# Changes to a nanobody designed against a DnaJ domain-containing protein

The target was a DnaJ domain-containing protein from Chloroflexota.

Target sequence: MFTDYYAILEVPSNATLAEIKRSYRRLARQYHPDLNPATPNASNVERIKLLNEAYKVLNNPAKRASYDAQYMEERRRLAAQEARQRQLAAQQEARRREREMSWGAGIIGFVKELKKGLQDE

Starting nanobody, numbered sequentially: QVQLQESGGGLVQAGGSLRLSCAASGSFVLILIMGWYRQAPGKQRELVAHSFLSGSTNYADSVKGRFTISRDNAKNTVYLQMNSLKPEDTAVYYCNAEVARAGRRGQDYWGQGTQVTVSS

Folding the sequences together gives this model.
């Protein structure tokens, strides 16, 4: 499973090291039990683990370079997947509109013939 | 932004089972936590289960051993398998997602809710 560390740290993928450090510190304060020591919850614990994992990679130039190669490949994969889904949805909508136009024309013709029949009575 | 679509609620007899689904849609978001909450009439909304991105899960004590949360990260979908249902499980069940985005602050999203009614 690919994990988007830039999303976890709430920074853009071209973020500087200073921006990464600043965001990490802000988020760590937000979720760290030192600020809310009475009742830490499981959600905050999981969030801190993800923050530390992301920071460990992105704060290290060699690890970040390797991660960025994987990140760019995953972004290309998701973009291709999204484009395919749009194409399939557009095809389905076009077929639905074609059926509705055909049905609408048939209904109009049926109503016209019904009115003609009633007038002959 | 992110839309949550719930399904699978309904009426079931005590001892029965239901499976709830919640699908999340949205581009270029990371869903950190998906989960289920419930609210019975006249009561506060309470946590039922969380599924974390790590694969860890967390359950309310009242549902442990009976309910199972699972997550399909490829589909951004969470499921709640509810077995051995009791009348006290009757509530509106809400899907919740905590999301993260590159360059933006994280946000919580909620579904519209789905009714689960357990008859005795």
């Amino acid at each position: 499973m690919f994990t988007d560390y830039y999303a976890i740290l709430e920074v853009p993928s071209n973020a500087t090291l200073a921006e990464i450090k600043r965001s990490y510190r802000r988020l760590a304060r937000q979720y760290h039990p030192d600020l809310n020591p009475a009742t830490p919850n499981a959600s905050n614990v999981e969030r801190i683990k993800l923050l530390n994992e992301a920071y460990k990679v992105l704060n290290n130039p060699a690890k970040r370079a390797s991660y960025d190669a994987q990140y760019m490949e995953e972004r290309r994969r998701l973009a291709a997947q999204e484009a395919r889904q749009r194409q399939l949805a557009a095809q389905q909508e076009a077929r639905r509109r074609e059926r509705e136009m055909s049905w609408g024309a048939g209904i109009i013709g049926f109503v016209k013939e019904l009115k003609k029949g009633l007038q002959d009575e | 932004q992110v839309q949550l679509q719930e399904s699978g609620g309904g009426l079931v007899q005590a001892g029965g089972s239901l499976r709830l689904s919640c699908a999340a849609s949205g581009s270029f978001v990371l869903i950190l936590i998906m989960g289920w909450y419930r609210q019975a009439p006249g009561k506060q909304r309470e946590l039922v289960a969380h599924s974390f991105l790590s694969g860890s899960t967390n359950y309310a004590d009242s549902v442990k051993g009976r309910f199972t949360i699972s997550r399909d990260n490829a589909k951004n979908t969470v499921y709640l398998q509810m077995n051995s249902l009791k009348p006290e499980d009757t509530a509106v069940y809400y899907c919740n997602a905590e999301v993260a985005r590159a360059g933006r602050r994280g946000q919580d999203y909620w579904g519209q809710g789905t009714q689960v009614t357990v008859s005795s």

All structures and outcomes here were predicted by computer, and none was measured in an assay.

Design 1. The binder changes Phe28Ile and Arg105Ala were computed to be unfavorable. In the starting nanobody, the first parent, Phe28 of CDR1 lay against target Arg75, while Arg105 of CDR3 sat near the similarly charged target Arg26. Alanine removed that apparent repulsion, but isoleucine gave up a flat ring suited to an arginine side chain. The variant had no reliable docking position, leaving the cause unresolved.

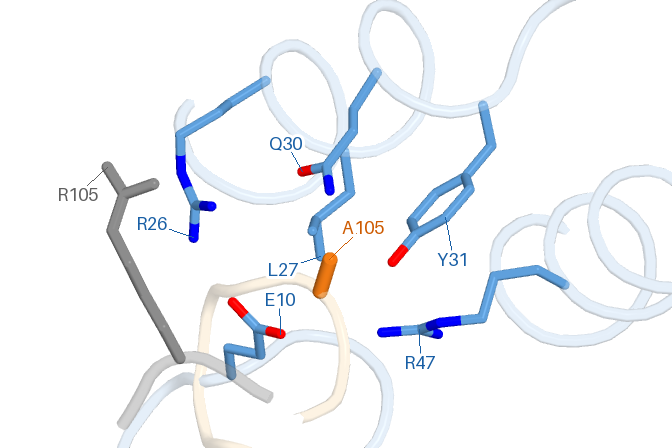
Arg105Ala overlaid on the parent's pose near target Glu10 and Arg26, with the old side chain gray, the new one orange and target residues blue. The close-ups each come from a single predicted structure, whose polar contacts are dashed; the text goes by what most predictions agree on, which may be fewer bonds.

Design 2. With Phe52Leu and Ala102Gly, predicted affinity decreased. Phe52 in CDR2 had covered Ala42, Ser43 and Glu46 on a target helix, and Ala102 in CDR3 had touched target Tyr6. Both changes removed nonpolar surface, and glycine also makes loops more flexible. Either effect might explain why the binding mode became uncertain.

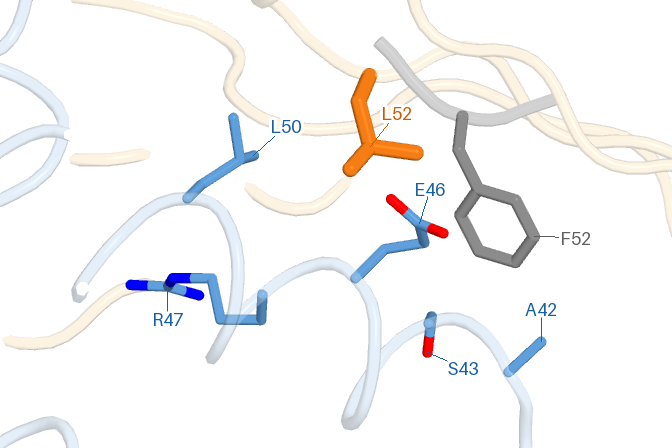
Phe52Leu beside target Ala42, Ser43 and Glu46.

Design 3. Ser54Thr combined with Ala102Val lowered predicted affinity. Ser54 in CDR2 had hydrogen-bonded to target Glu46, and threonine retained the necessary hydroxyl. Valine put a branched side chain where a single methyl group had met target Tyr6. Crowding was possible, but no dependable complex emerged to show it.

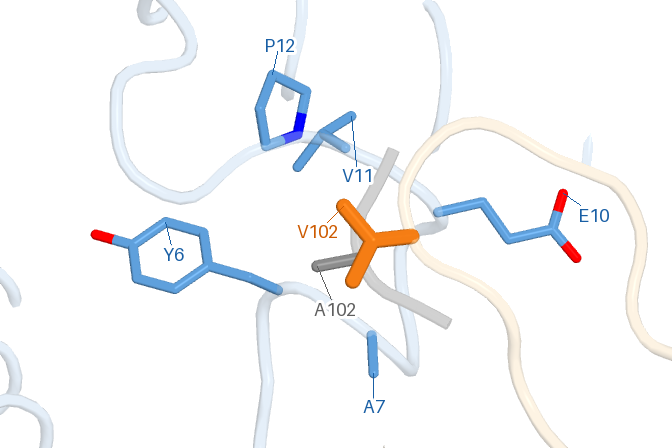
Ala102Val near target Tyr6, Val11 and Pro12.

Design 4. Ser56Asp, Gly103Ala, Arg105Trp and Gly106Asp were together computed to be unfavorable. In the parent, Ser56 of CDR2 hydrogen-bonded to target Glu46, while the backbones of Gly103 and Gly106 in CDR3 bonded to target Val11 and Glu10, respectively. Each aspartate thus brought negative charge toward a glutamate. Repulsion could have contributed, as could tryptophan's bulk, but the variant's placement was too uncertain to tell.

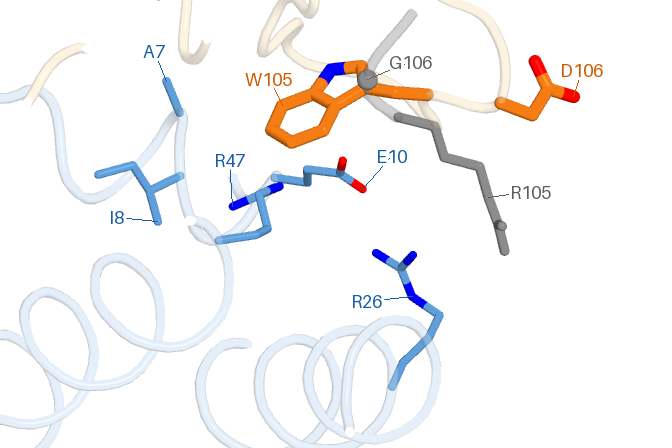
Arg105Trp and Gly106Asp overlaid on the parent's pose near target Glu10, Arg26 and Arg47.

Design 5. Predicted affinity fell with Leu30Arg and Arg105Gln. Leu30 in CDR1 had rested against target Asp4, Ala7 and Ile8, a partly nonpolar patch that might accommodate a long, charged side chain poorly. Glutamine removed the positive charge near target Arg26, yet the pair yielded no convincing pose.

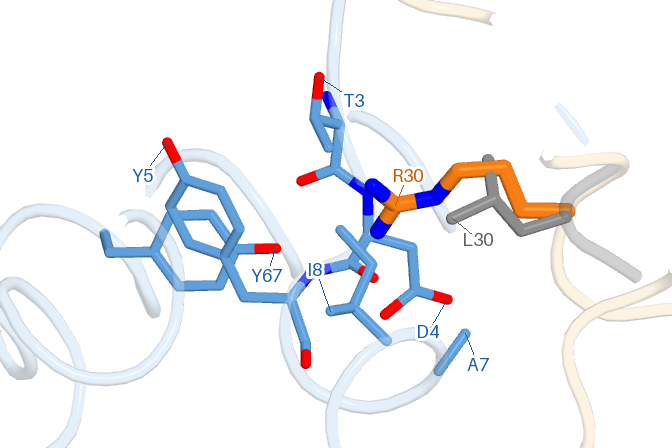
Leu30Arg overlaid on the parent's pose near target Asp4, Ala7 and Ile8.

Design 6. Ser54Thr with Gly106Ala increased predicted affinity by a large margin. Thr54 kept the hydrogen bond to target Glu46 and added close contact with that residue and target Leu50, plausibly through its extra methyl group. Ala106 preserved the backbone bond to target Glu10 and may have steadied CDR3. Neither change was isolated, although the result cast suspicion on Ala102Val in design 3. This design became the parent.

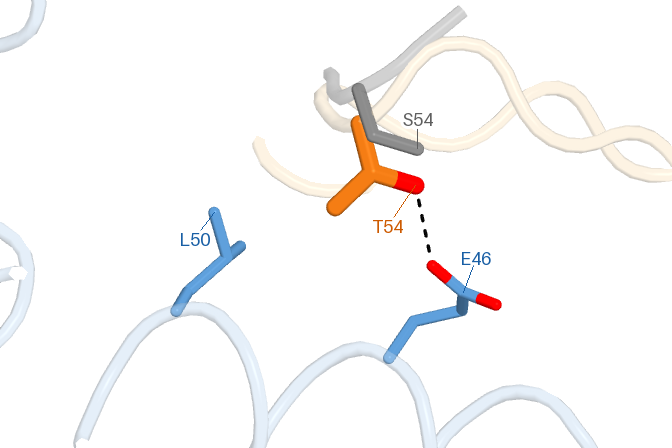
Ser54Thr beside target Glu46 and Leu50.

Design 7. The CDR3 changes Ala100Phe and Ala102Ile were computed to be strongly unfavorable. The parent's alanines sat against target Ala7 and Tyr6, respectively. Larger hydrophobic side chains help only where there is room for them, and the loss of a well-defined pose suggested that at least one site had little to spare.

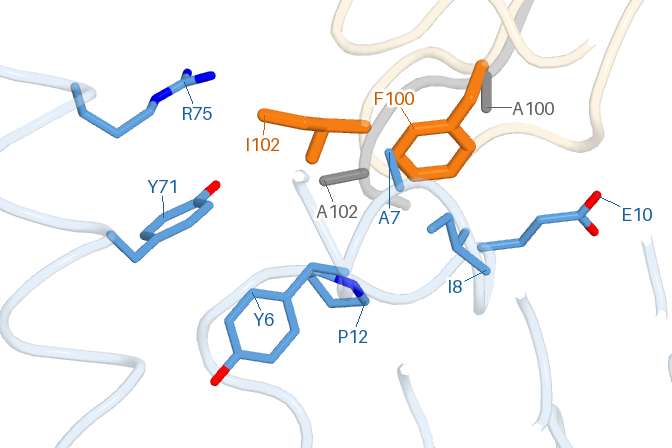
Ala100Phe and Ala102Ile overlaid on the parent's pose near target Tyr6 and Ala7.

Design 8. Leu32Phe and Arg105Ala brought a large decrease in predicted affinity. Leu32 in CDR1 had leaned on target Arg47, where a rigid ring might fit less easily. In this parent, Arg105 also lay against target Glu10, so alanine sacrificed a contact as well as the repulsion from target Arg26. The variant could not be placed reliably.

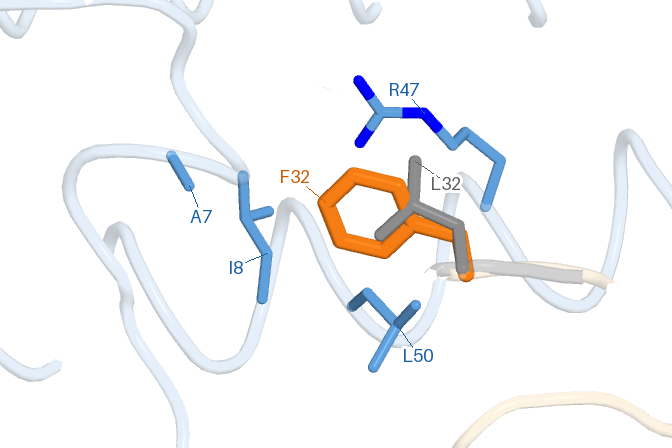
Leu32Phe overlaid on the parent's pose near target Arg47 and Leu50.

Design 9. For His50Asn with Ala100Ile, predicted affinity dropped sharply. His50 in CDR2 had no consistent target contact, although it could have supported neighboring binder residues. Isoleucine again enlarged the side chain facing target Ala7. The docking became uncertain, consistent with crowding at position 100 but not proof of it.

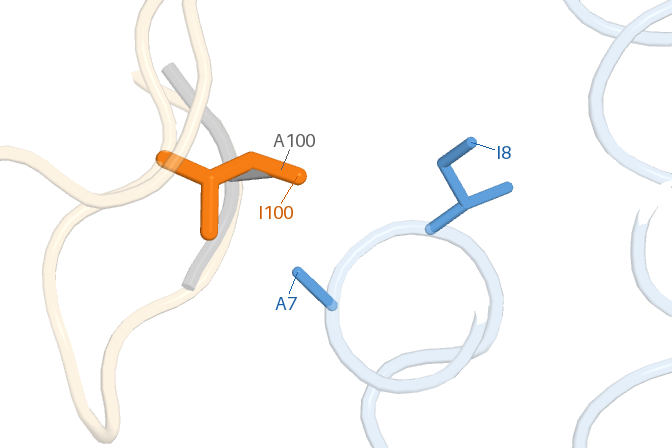
Ala100Ile beside target Ala7 and Ile8.

Design 10. Phe28Met, Asn58Ser, Ala100Thr and Ala102Thr were computed to be highly unfavorable as a set. Phe28 had contacted target Arg75 and Leu78, whereas Asn58 in CDR2 only grazed target Ala42. The changes removed an aromatic ring and put branched, polar side chains at both alanine sites. With no trustworthy pose, their effects could not be separated.

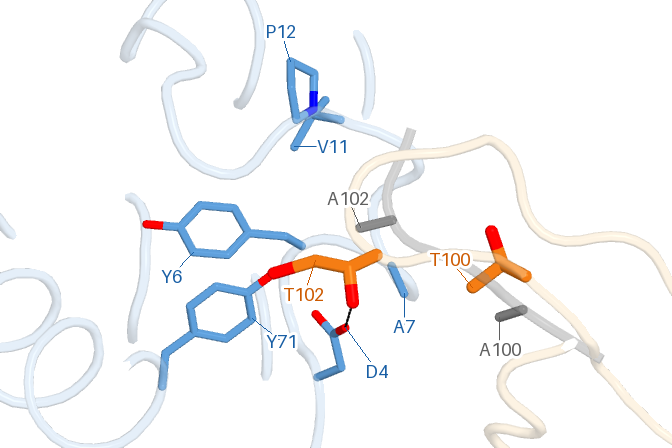
Ala100Thr and Ala102Thr near target Tyr6 and Ala7.

Design 11. A steep decrease in predicted affinity followed Arg101Asn and Ala106Val, both in CDR3. Arg101 had only brushed target Ala7 and Glu10, while Ala106 bonded to that glutamate through its backbone. Valine restricts backbone shape and might have disturbed this bond, though no clear binding mode remained to inspect.

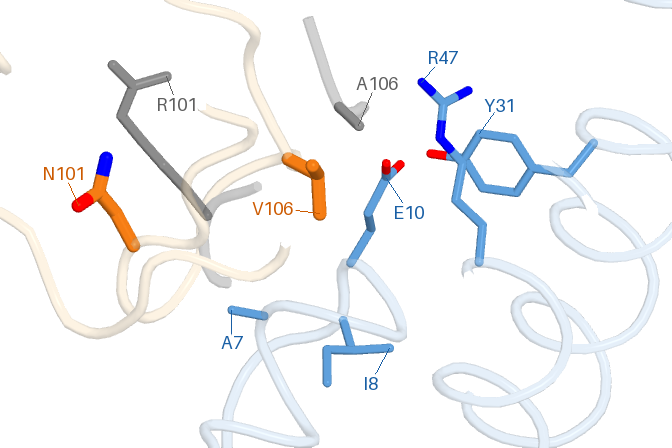
Arg101Asn and Ala106Val near target Ala7 and Glu10.

Design 12. Leu30Ile paired with Arg101Asn was computed to be very unfavorable. Isoleucine kept leucine's size and nonpolar character beside target Asp4, Ala7 and Ile8, yet the pose became unreliable. The contacts offered little explanation. Arg101Asn was shared with design 11, hinting that the arginine mattered through its charge or the loop's shape.

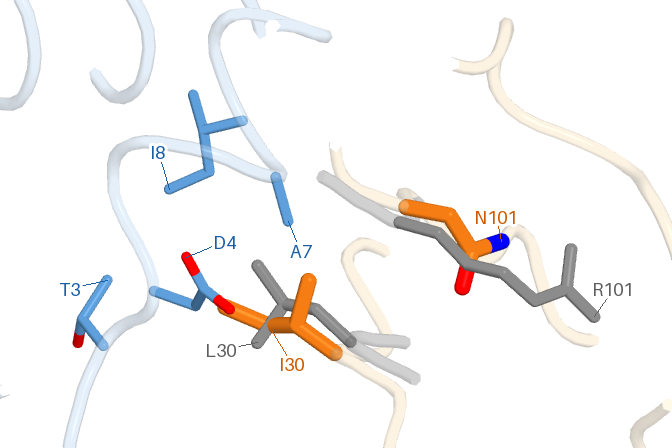
Leu30Ile and Arg101Asn with target Asp4, Ala7 and Ile8.

Design 13. With Ala102Ser and Gly103Glu, predicted affinity decreased greatly. Serine added polarity against target Tyr6. Glutamate replaced the flexible glycine whose backbone bonded to that of target Val11, and added negative charge in the vicinity of target Glu10. Either change could have unsettled CDR3, and no firm pose was found.

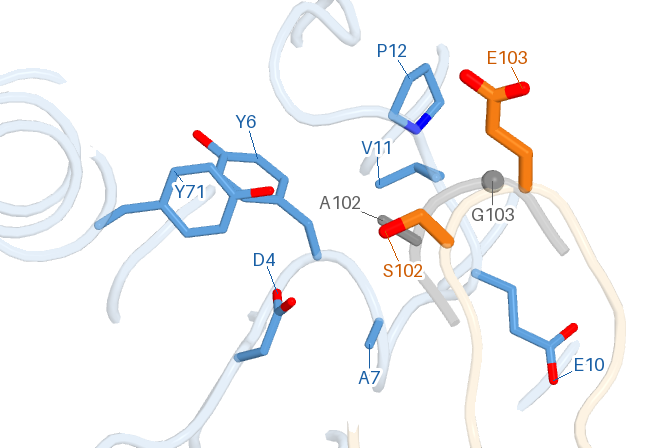
Ala102Ser and Gly103Glu near target Tyr6, Glu10 and Val11.

Design 14. The CDR2 changes Ser56Lys and Asn58Glu were computed to be favorable. Lys56 lost serine's hydrogen bond to target Glu46 and lay along that residue instead. Glu58, like the asparagine before it, scarcely reached target Ala42. Although no salt bridge appeared at position 56, a positive charge may have suited this site better than the aspartate of design 4. The pair was carried forward in the new parent.

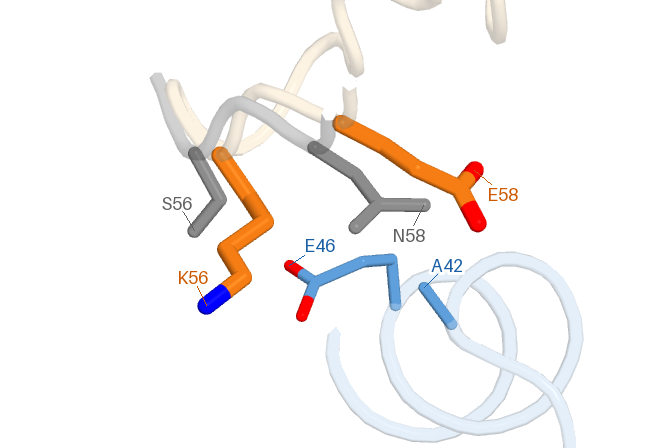
Ser56Lys and Asn58Glu near target Ala42 and Glu46.

Design 15. Ser27Pro, Phe28Trp, Leu32Arg and Leu53Phe together decreased predicted affinity substantially. Proline, lacking a hydrogen-bond donor, lost Ser27's bond to target Glu82, while Trp28 still met target Arg75 and Leu78. Arg32 hydrogen-bonded to target Tyr31 and touched target Leu50, but placed positive charge near target Arg47. In CDR2, Phe53 kept leucine's contact with target Leu50 and reached target Thr3, while the unchanged Phe52 lost target Ala42. The lost interactions and added repulsion probably outweighed the gains.

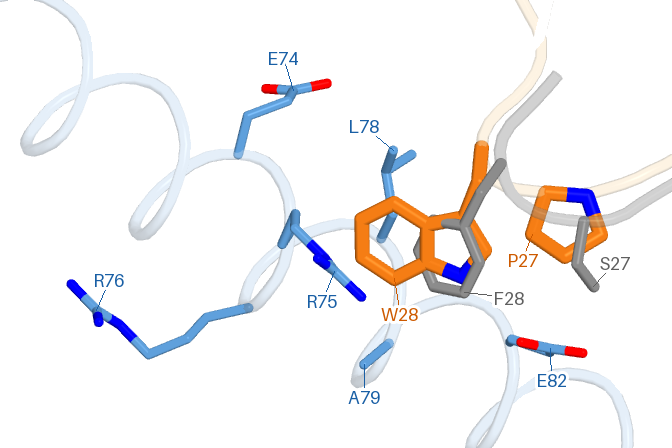
Ser27Pro and Phe28Trp near target Arg75, Leu78 and Glu82.

Design 16. Predicted affinity increased with Val29Ile, Leu30Thr, Ile31Val and Arg104Gln. CDR1 positions 29 and 31 had no persistent target contact before or after. Leu30 had rested on target Ala7 and Ile8, whereas Thr30 only skimmed target Asp4 and Ala7. In CDR3, Gln104 kept arginine's marginal contact with target Glu10. These contacts did not explain the gain, which might have come from loop shape. All four changes were kept.

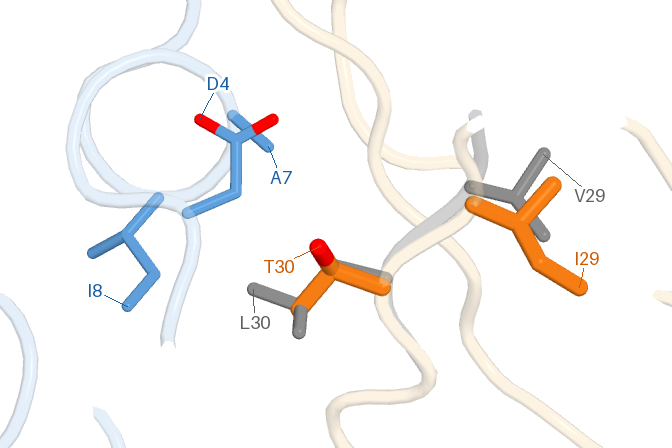
Val29Ile and Leu30Thr near target Asp4, Ala7 and Ile8.

Design 16 was the best overall, combining its changes with those of designs 6 and 14. Its interface was modelled with confidence, and its predicted affinity was far above that of the starting nanobody.

Final sequence: QVQLQESGGGLVQAGGSLRLSCAASGSFITVLIMGWYRQAPGKQRELVAHSFLTGKTEYADSVKGRFTISRDNAKNTVYLQMNSLKPEDTAVYYCNAEVARAGQRAQDYWGQGTQVTVSS

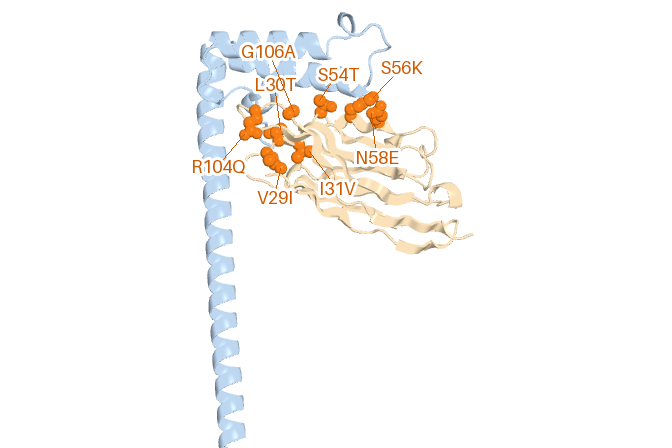
The final complex, with the target pale blue, the binder pale orange and side chains that differ from the start as orange spheres.

The predictions favored a binder engaging several parts of this target, though no change was tested alone. Against the helix bearing target Ala42, Glu46 and Leu50, they favored aromatic Phe52, nonpolar Leu53, a hydroxyl and methyl at Thr54, and Lys56 beside the glutamate. Target Arg47 was met by the binder's uncharged Leu32 and, in the final complex, a salt bridge from binder Glu98. Binder Ser27 supplied a hydrogen bond to target Glu82, and Phe28 a ring against target Arg75 and Leu78. Framework Asn73 touched target Met1, while extensive contact at binder position 30 appeared dispensable.

In CDR3, the predictions favored small residues: Ala100 and Ala102 against target Ala7 and Tyr6, and Gly103 and Ala106 making backbone bonds to target Val11 and Glu10. They also favored keeping binder Arg101 and Arg105, despite the latter's proximity to target Arg26. The changes they argued against were replacing either alanine at 100 or 102, removing the rings at 28 or 52, putting proline at 27, and adding like charge directly beside target Glu10, Glu46 or Arg47.